# A Helical Minibinder Against a Bacterial Tyrosine Phosphatase

## The starting design and how it sat

The target was a protein-tyrosine-phosphatase from *Alginatibacterium sediminis*, an enzyme of the kind that removes phosphate from tyrosine; the chain used here may be only one domain of it.

Target sequence: MGNICRSPSAQAVLEAKLAQYGILAEVDSAGTHALKGQKPDPRGLSCAQQRGYSMKGFKSRPVIAKDFQRFDVILASDERNFRDLLEQAPASAEQKIKRIMSFTESSFDEVPDPYYGGKRGFELVLDLLEDACEGFVKTL

The binder was a minibinder of 92 residues.

Starting binder sequence: QTLAELLLEFIRALAEARRDPSAWRRAFRASKRFNEKYEEEDERAPDDDPELYAYVVRFRLAMQELRRVFDALVAARGGDGGDEDEEEFRNQ

Nothing here was measured at the bench: the structures and the binding outcomes alike are computational predictions.

In the starting model, two binder helices and the loop between them lay against the target. Helix 2 brought Asn35 to the target's Tyr116, Tyr38 to its Gly117, and Asp42 into a salt bridge with its Arg120. In the loop, Asp47 paired with the target's Lys119, and the backbones of Pro46 and Asp47 hydrogen-bonded to Arg120. Helix 3 ran along the rest of the site. Its Leu52 and Val56 rested on Arg120, Tyr53 on Glu123 and Leu124, and Val57, Arg60 and Leu61 around Phe108. Farther along, Gln64 and Arg68 reached the target's Asp109.

The surface was therefore mixed: a basic patch at Lys119 and Arg120, a greasy patch around Phe108, Pro112 and Leu124, and an aromatic ring at Tyr116. Each design below carried one substitution, made in the best design so far.

## The connecting loop and the near end of helix 3

The first design carried Asp47Val, in the loop after helix 2. It was predicted to bind more weakly than the starting design, which stayed the best so far. Asp47 had formed a salt bridge with the target's Lys119, while its backbone hydrogen-bonded to Arg120. The model of the variant was too uncertain to read new contacts from. A likely reason is charge: valine has none to offer a lysine.

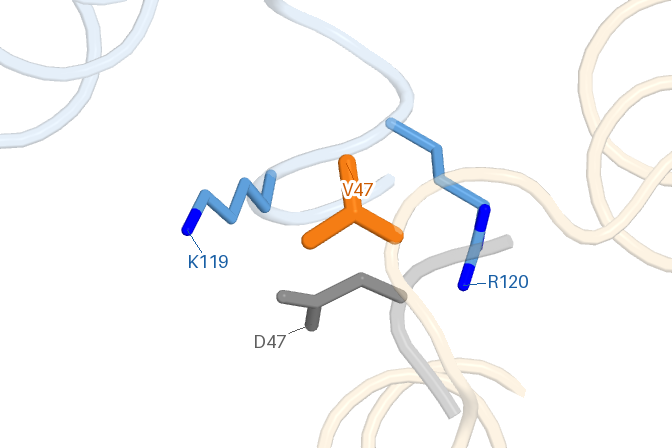
Close-up of Asp47Val with the target's Lys119 and Arg120; the old side chain is gray, the new one orange and the target's residues blue. In every panel, a dashed line is a polar contact in that particular model; some don't hold up in repeat predictions, and the text doesn't count them.

Next came Tyr53Arg, near the start of helix 3. This substitution was expected to reduce affinity, so the starting design was kept. Tyr53 had packed against the target's Glu123 and Leu124 and hydrogen-bonded to its Asp127. Arginine could in principle have paired with those acids, yet no trustworthy placement emerged. The loss of an aromatic ring beside Leu124 may be what counted.

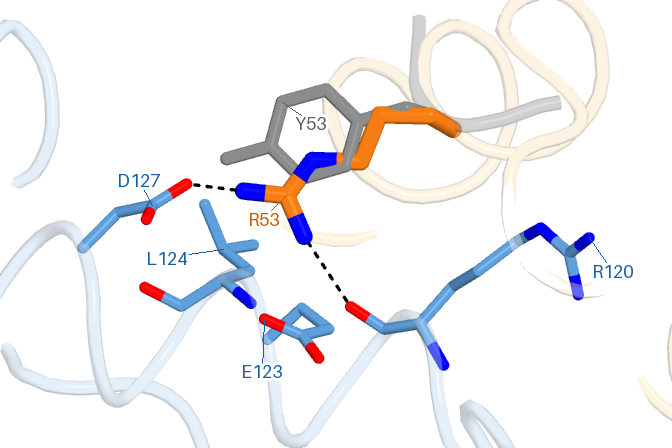
Close-up of Tyr53Arg with the target's Arg120, Glu123, Leu124 and Asp127.

The following design returned to the loop with Asp47Arg. It was expected to be a weaker binder than the best design so far, still the starting one. Here the acid that had paired with the target's Lys119 became a base. The variant's contacts could not be resolved with confidence, but placing a positive charge near Lys119 and Arg120 would plausibly bring repulsion where there had been attraction.

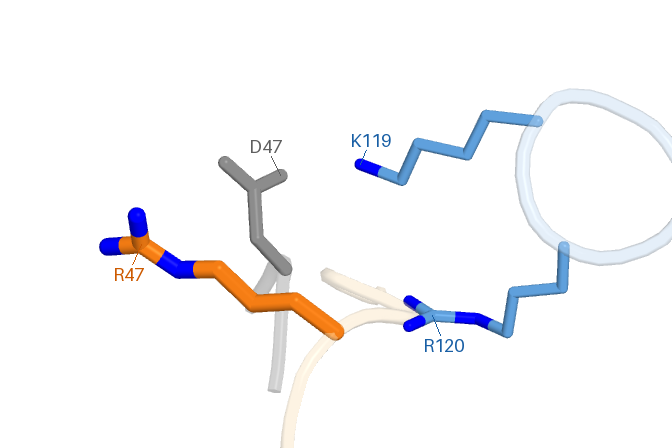
Close-up of Asp47Arg, laid onto the earlier design's pose, with the target's Lys119 and Arg120.

Phe59Tyr, midway along helix 3, was tried next, and the design was predicted to bind more weakly. The starting design remained the reference. Phe59 had only grazed the target's Tyr116 in that model, so there was little contact to lose, and the variant's own pose was unclear. The substitution keeps the ring and adds a polar hydroxyl, which may be unwelcome here, though the contacts alone do not settle it.

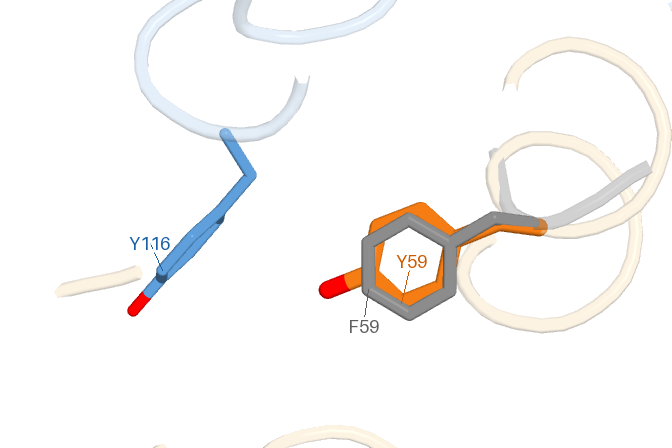
Close-up of Phe59Tyr, laid onto the earlier design's pose, with the target's Tyr116.

## The end of helix 2 and its loop

Asp42Arg changed a residue near the end of helix 2. The prediction was again for weaker binding, and the substitution was not carried forward. Asp42 had made a salt bridge with the target's Arg120. Its replacement left no dependable pose to inspect, but the likely explanation is simple: arginine facing arginine swaps an attraction for a repulsion.

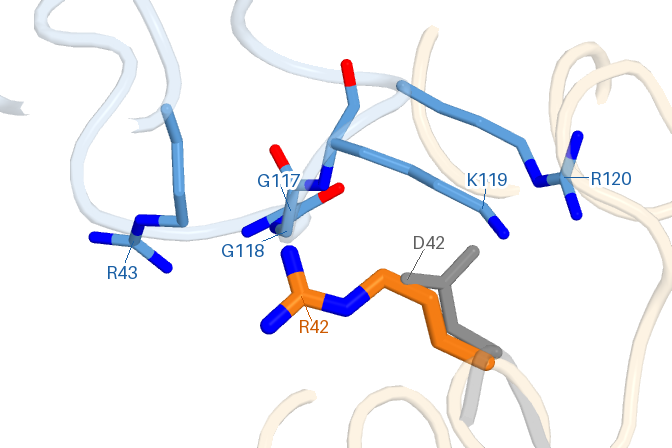
Close-up of Asp42Arg, laid onto the earlier design's pose, with the target's Arg43, Gly117, Gly118, Lys119 and Arg120.

One turn earlier on the same helix, Tyr38Asp was substituted. This design, too, was expected to be a weaker binder than the starting one, which held its place. Tyr38 had laid its side chain against the target's Gly117, a residue with no side chain of its own. No reliable contacts could be assigned to the aspartate. It is much smaller than tyrosine and has no ring, so it probably covered that surface poorly.

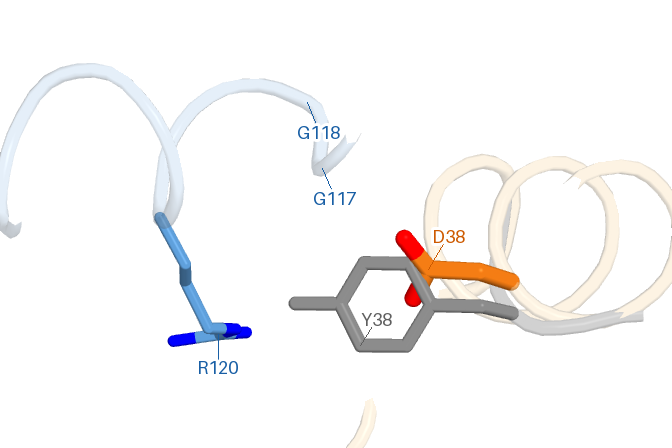
Close-up of Tyr38Asp, laid onto the earlier design's pose, with the target's Gly117, Gly118 and Arg120.

Attention then moved to the loop with Pro46Ile. The substitution was expected to reduce affinity, and the starting design stayed in front. What Pro46 had given the target was a hydrogen bond from its backbone to Arg120, not a side-chain contact. The variant's interface was modelled without confidence. Proline restricts the backbone more than isoleucine does, so a less rigid loop is one possible cause.

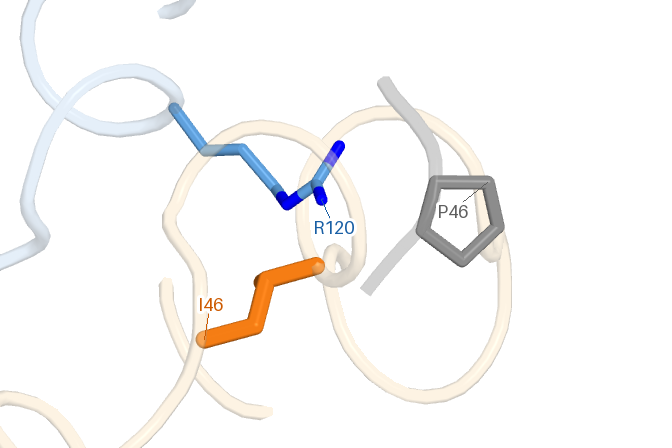
Close-up of Pro46Ile, laid onto the earlier design's pose, with the target's Arg120.

Pro46Asp tested the same position with an acid. It was predicted to bind more weakly as well, leaving the best design so far unchanged. An added negative charge might have been thought helpful near the target's Arg120, but the model gave no firm pose in which to see such a pairing. The loss of proline's rigidity fits this result as it fits the isoleucine one, though neither model proves it.

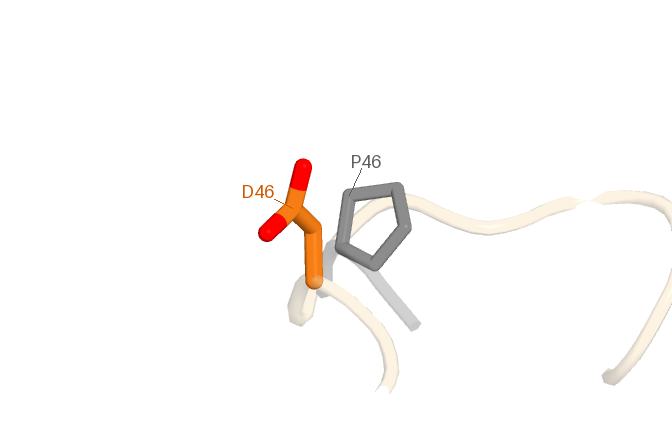
Close-up of Pro46Asp, with no target residue close enough to be drawn.

With Tyr38Ser, helix 2 was revisited. The design was expected to be a weaker binder, and the starting design was retained. Serine keeps a hydroxyl but loses the ring that had rested on the target's Gly117. Where the shortened side chain would settle remained unclear. As with aspartate, the lost bulk is the most natural explanation.

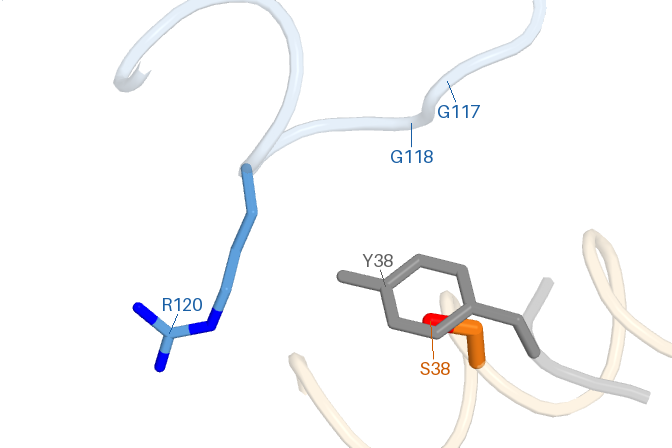
Close-up of Tyr38Ser with the target's Gly117, Gly118 and Arg120.

Asp49Asn was made in the loop, just before helix 3. This design was predicted to bind more tightly than the starting one, and so became the best design so far. The contacts do not explain why: residue 49 brushed the target's Arg120 both before and after. Giving up a negative charge near an arginine would not obviously help, so the cause is best left open.

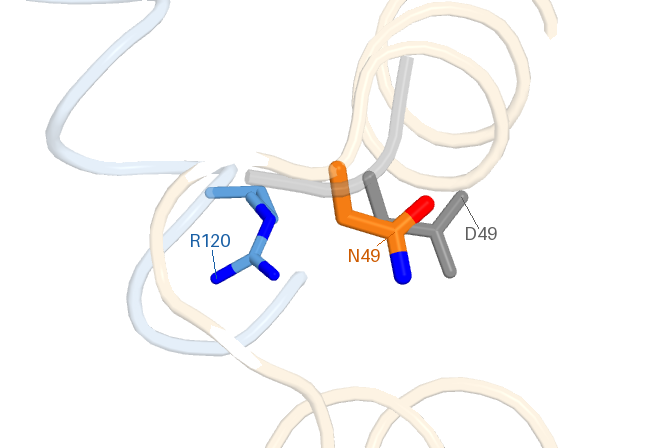
Close-up of Asp49Asn with the target's Arg120.

On that new background, Tyr38Met was tried. It was predicted to bind much more weakly than the best design so far, and Asn49 was carried on without it. Tyr38 had still been packing on the target's Gly117, and the methionine version yielded no pose worth trusting. Methionine is fairly large and greasy, so bulk alone seems not to be enough; the aromatic ring, the hydroxyl or both may matter.

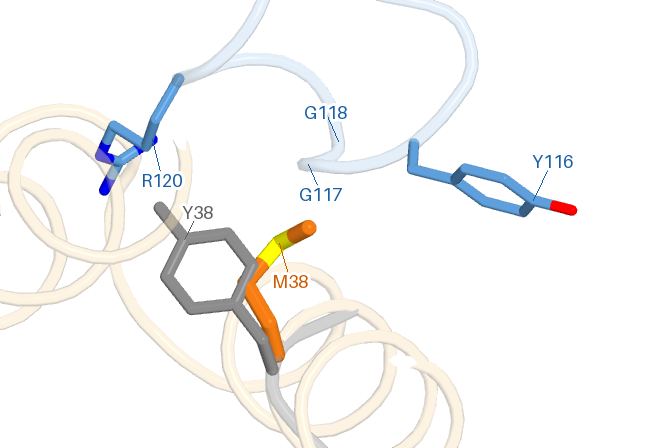
Close-up of Tyr38Met, laid onto the earlier design's pose, with the target's Tyr116, Gly117, Gly118 and Arg120.

## The middle of helix 3

Val56Ile added a single carbon to a side chain on helix 3. Even so, the design was expected to be a far weaker binder, and it was set aside. Val56 had packed on the target's Gly117 and Arg120. Contacts for the isoleucine could not be placed with confidence. Since both side chains are greasy and branched, size is the plain difference, and the space here may be too tight for more.

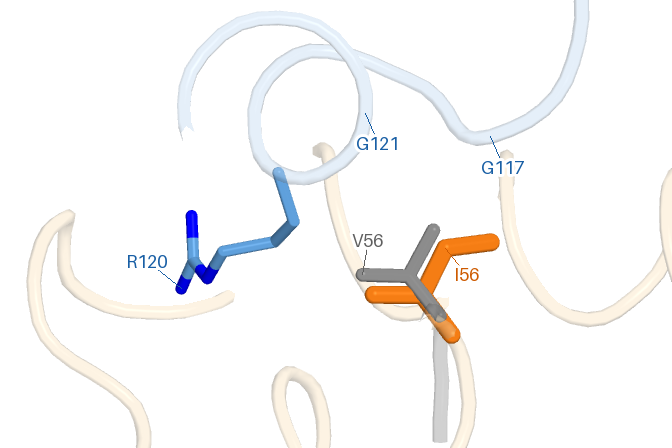
Close-up of Val56Ile, laid onto the earlier design's pose, with the target's Gly117, Arg120 and Gly121.

One turn along, Arg60Leu was substituted. This was expected to enhance affinity, and the design became the best so far, now with Asn49 and Leu60. Arg60 had packed on the target's Phe108, Pro112 and Leu124, and its side chain had hydrogen-bonded to the backbone of Asp113. Leu60 kept the contacts with Phe108 and Pro112 but lost the other two. Elsewhere, the binder's Phe59 and Met63 now packed on the target's Tyr116, and Tyr38 gained a hydrogen bond to the backbone of Gly117. In exchange, side-chain hydrogen bonds from Asn35 and Glu39 to Gly117's backbone, and from Asp42 to that of Lys119, disappeared. A greasy side chain probably suits Phe108 and Pro112 better than a charged one.

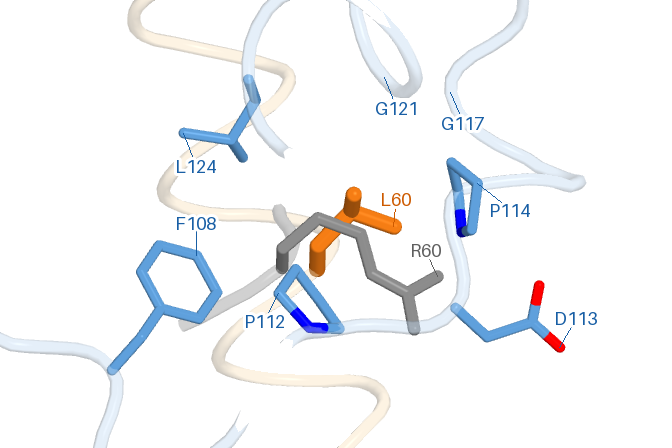
Close-up of Arg60Leu with the target's Phe108, Pro112, Asp113, Pro114, Gly117, Gly121 and Leu124.

The neighboring residue was changed next, in Leu61Ile. The design was predicted to bind more weakly than the best design so far, which stood. Leu61 had packed on the target's Ser107 and Phe108; Ile61 held on to Phe108 alone. The two side chains have the same number of atoms and differ only in branching, so the altered shape may account for the lost contact.

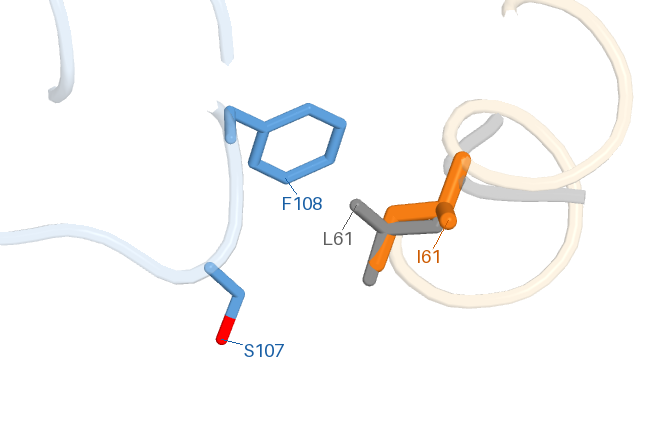
Close-up of Leu61Ile with the target's Ser107 and Phe108.

Leu61Phe put an aromatic ring at the same position. It was predicted to bind more tightly, and Phe61 joined Asn49 and Leu60 in the best design so far. The ring packed on the target's Phe108, Glu110 and Pro112, giving up Ser107. Its neighbor Leu60 shifted from Phe108 toward Pro114, Tyr116 and Gly117, while Gln64 lost its packing on Phe108 and its hydrogen bond to the backbone of Glu110. The larger, aromatic side chain likely covered more of the greasy patch.

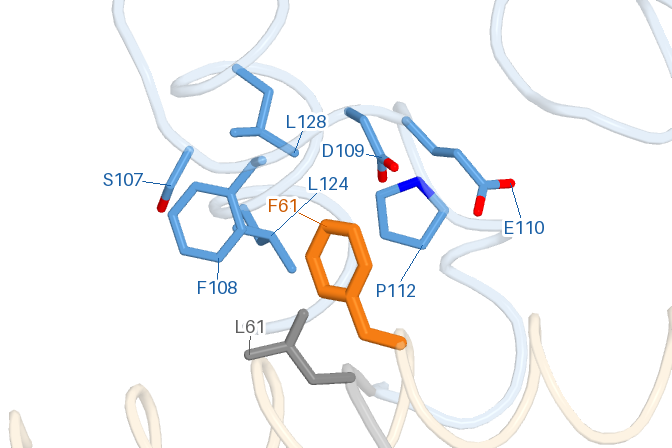
Close-up of Leu61Phe with the target's Ser107, Phe108, Asp109, Glu110, Pro112, Leu124 and Leu128.

## A distant loop and the ring facing Tyr116

Gly82Asp lay in a loop beyond helix 3. It was predicted to bind about as tightly as the best design so far, and was not carried forward. Neither the glycine nor the aspartate made a steady contact with the target, so a near-neutral result is unsurprising.

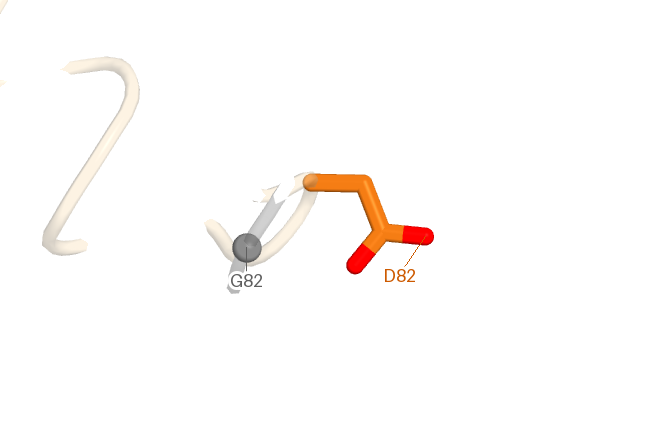
Close-up of Gly82Asp, with the old binder laid onto the new pose and no target residue close enough to be drawn.

Phe59Val returned to helix 3, where Phe59 by now packed on the target's Tyr116. The design was expected to be a weaker binder, and Phe59 was kept. Valine scarcely reached Tyr116. Some contacts appeared elsewhere: Ser31 hydrogen-bonded to Tyr116, Tyr38 to Arg120, and Phe61 touched Ser107. Others went: the hydrogen bonds from Asn35 to the backbone of Tyr116 and from Tyr38 to that of Gly117, and Leu60's packing on Pro112. The simplest reading is that valine is too small, and lacks the ring, to cover the tyrosine.

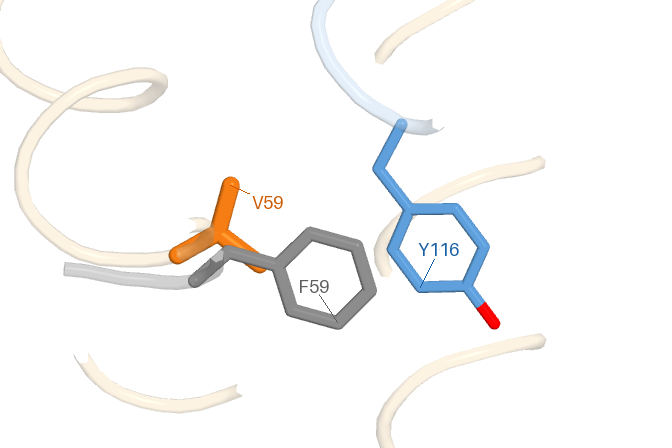
Close-up of Phe59Val with the target's Tyr116.

## The best design overall

The best design overall was the one carrying Asp49Asn, Arg60Leu and Leu61Phe together. It was predicted to bind far more tightly than the starting design, and its interface was modelled with confidence.

Final binder sequence: QTLAELLLEFIRALAEARRDPSAWRRAFRASKRFNEKYEEEDERAPDDNPELYAYVVRFLFAMQELRRVFDALVAARGGDGGDEDEEEFRNQ

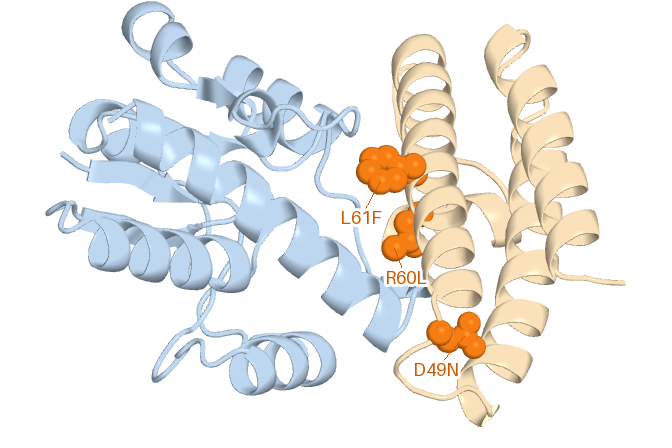
The whole final complex, with the target in pale blue, the binder in pale orange and the side chains that differ from the start as orange spheres.

## What this target wants from a binder

The predictions favor a greasy, partly aromatic strip on helix 3, flanked by acids and held in place by helix 2. At position 60, leucine was preferred to arginine, and it ended up against the target's Pro112, Pro114, Tyr116 and Gly117. At position 61, phenylalanine was favored over leucine, and leucine over isoleucine, beside Phe108, Glu110 and Pro112. Position 59 calls for phenylalanine against Tyr116: tyrosine and valine both fared worse, although tyrosine was tried before the neighboring changes. Position 56 favors valine, and even one extra carbon is best avoided.

On helix 2, tyrosine at position 38 is worth keeping over Gly117, since acidic, small polar and flexible greasy replacements all lost predicted affinity. Tyr53 should likewise stay, with its contacts to Leu124 and Asp127; only arginine was tested there.

Facing Lys119 and Arg120, the predictions favor acids. Asp42 kept its salt bridge with Arg120, and arginine in its place did worse. Asp47 also outdid valine and arginine, though its pairing with Lys119 was no longer seen in the best design, so its role is less certain. Proline at 46 beat both isoleucine and aspartate, perhaps by steadying the loop. Asparagine at 49 was an improvement that the contacts leave unexplained, and it warns against assuming that every acid near Arg120 helps.

What to avoid, then, is added positive charge beside the basic patch, small or polar side chains where a ring covers Tyr116 or Gly117, and extra bulk at position 56. Changes far from the interface, as at position 82, offer little by these predictions.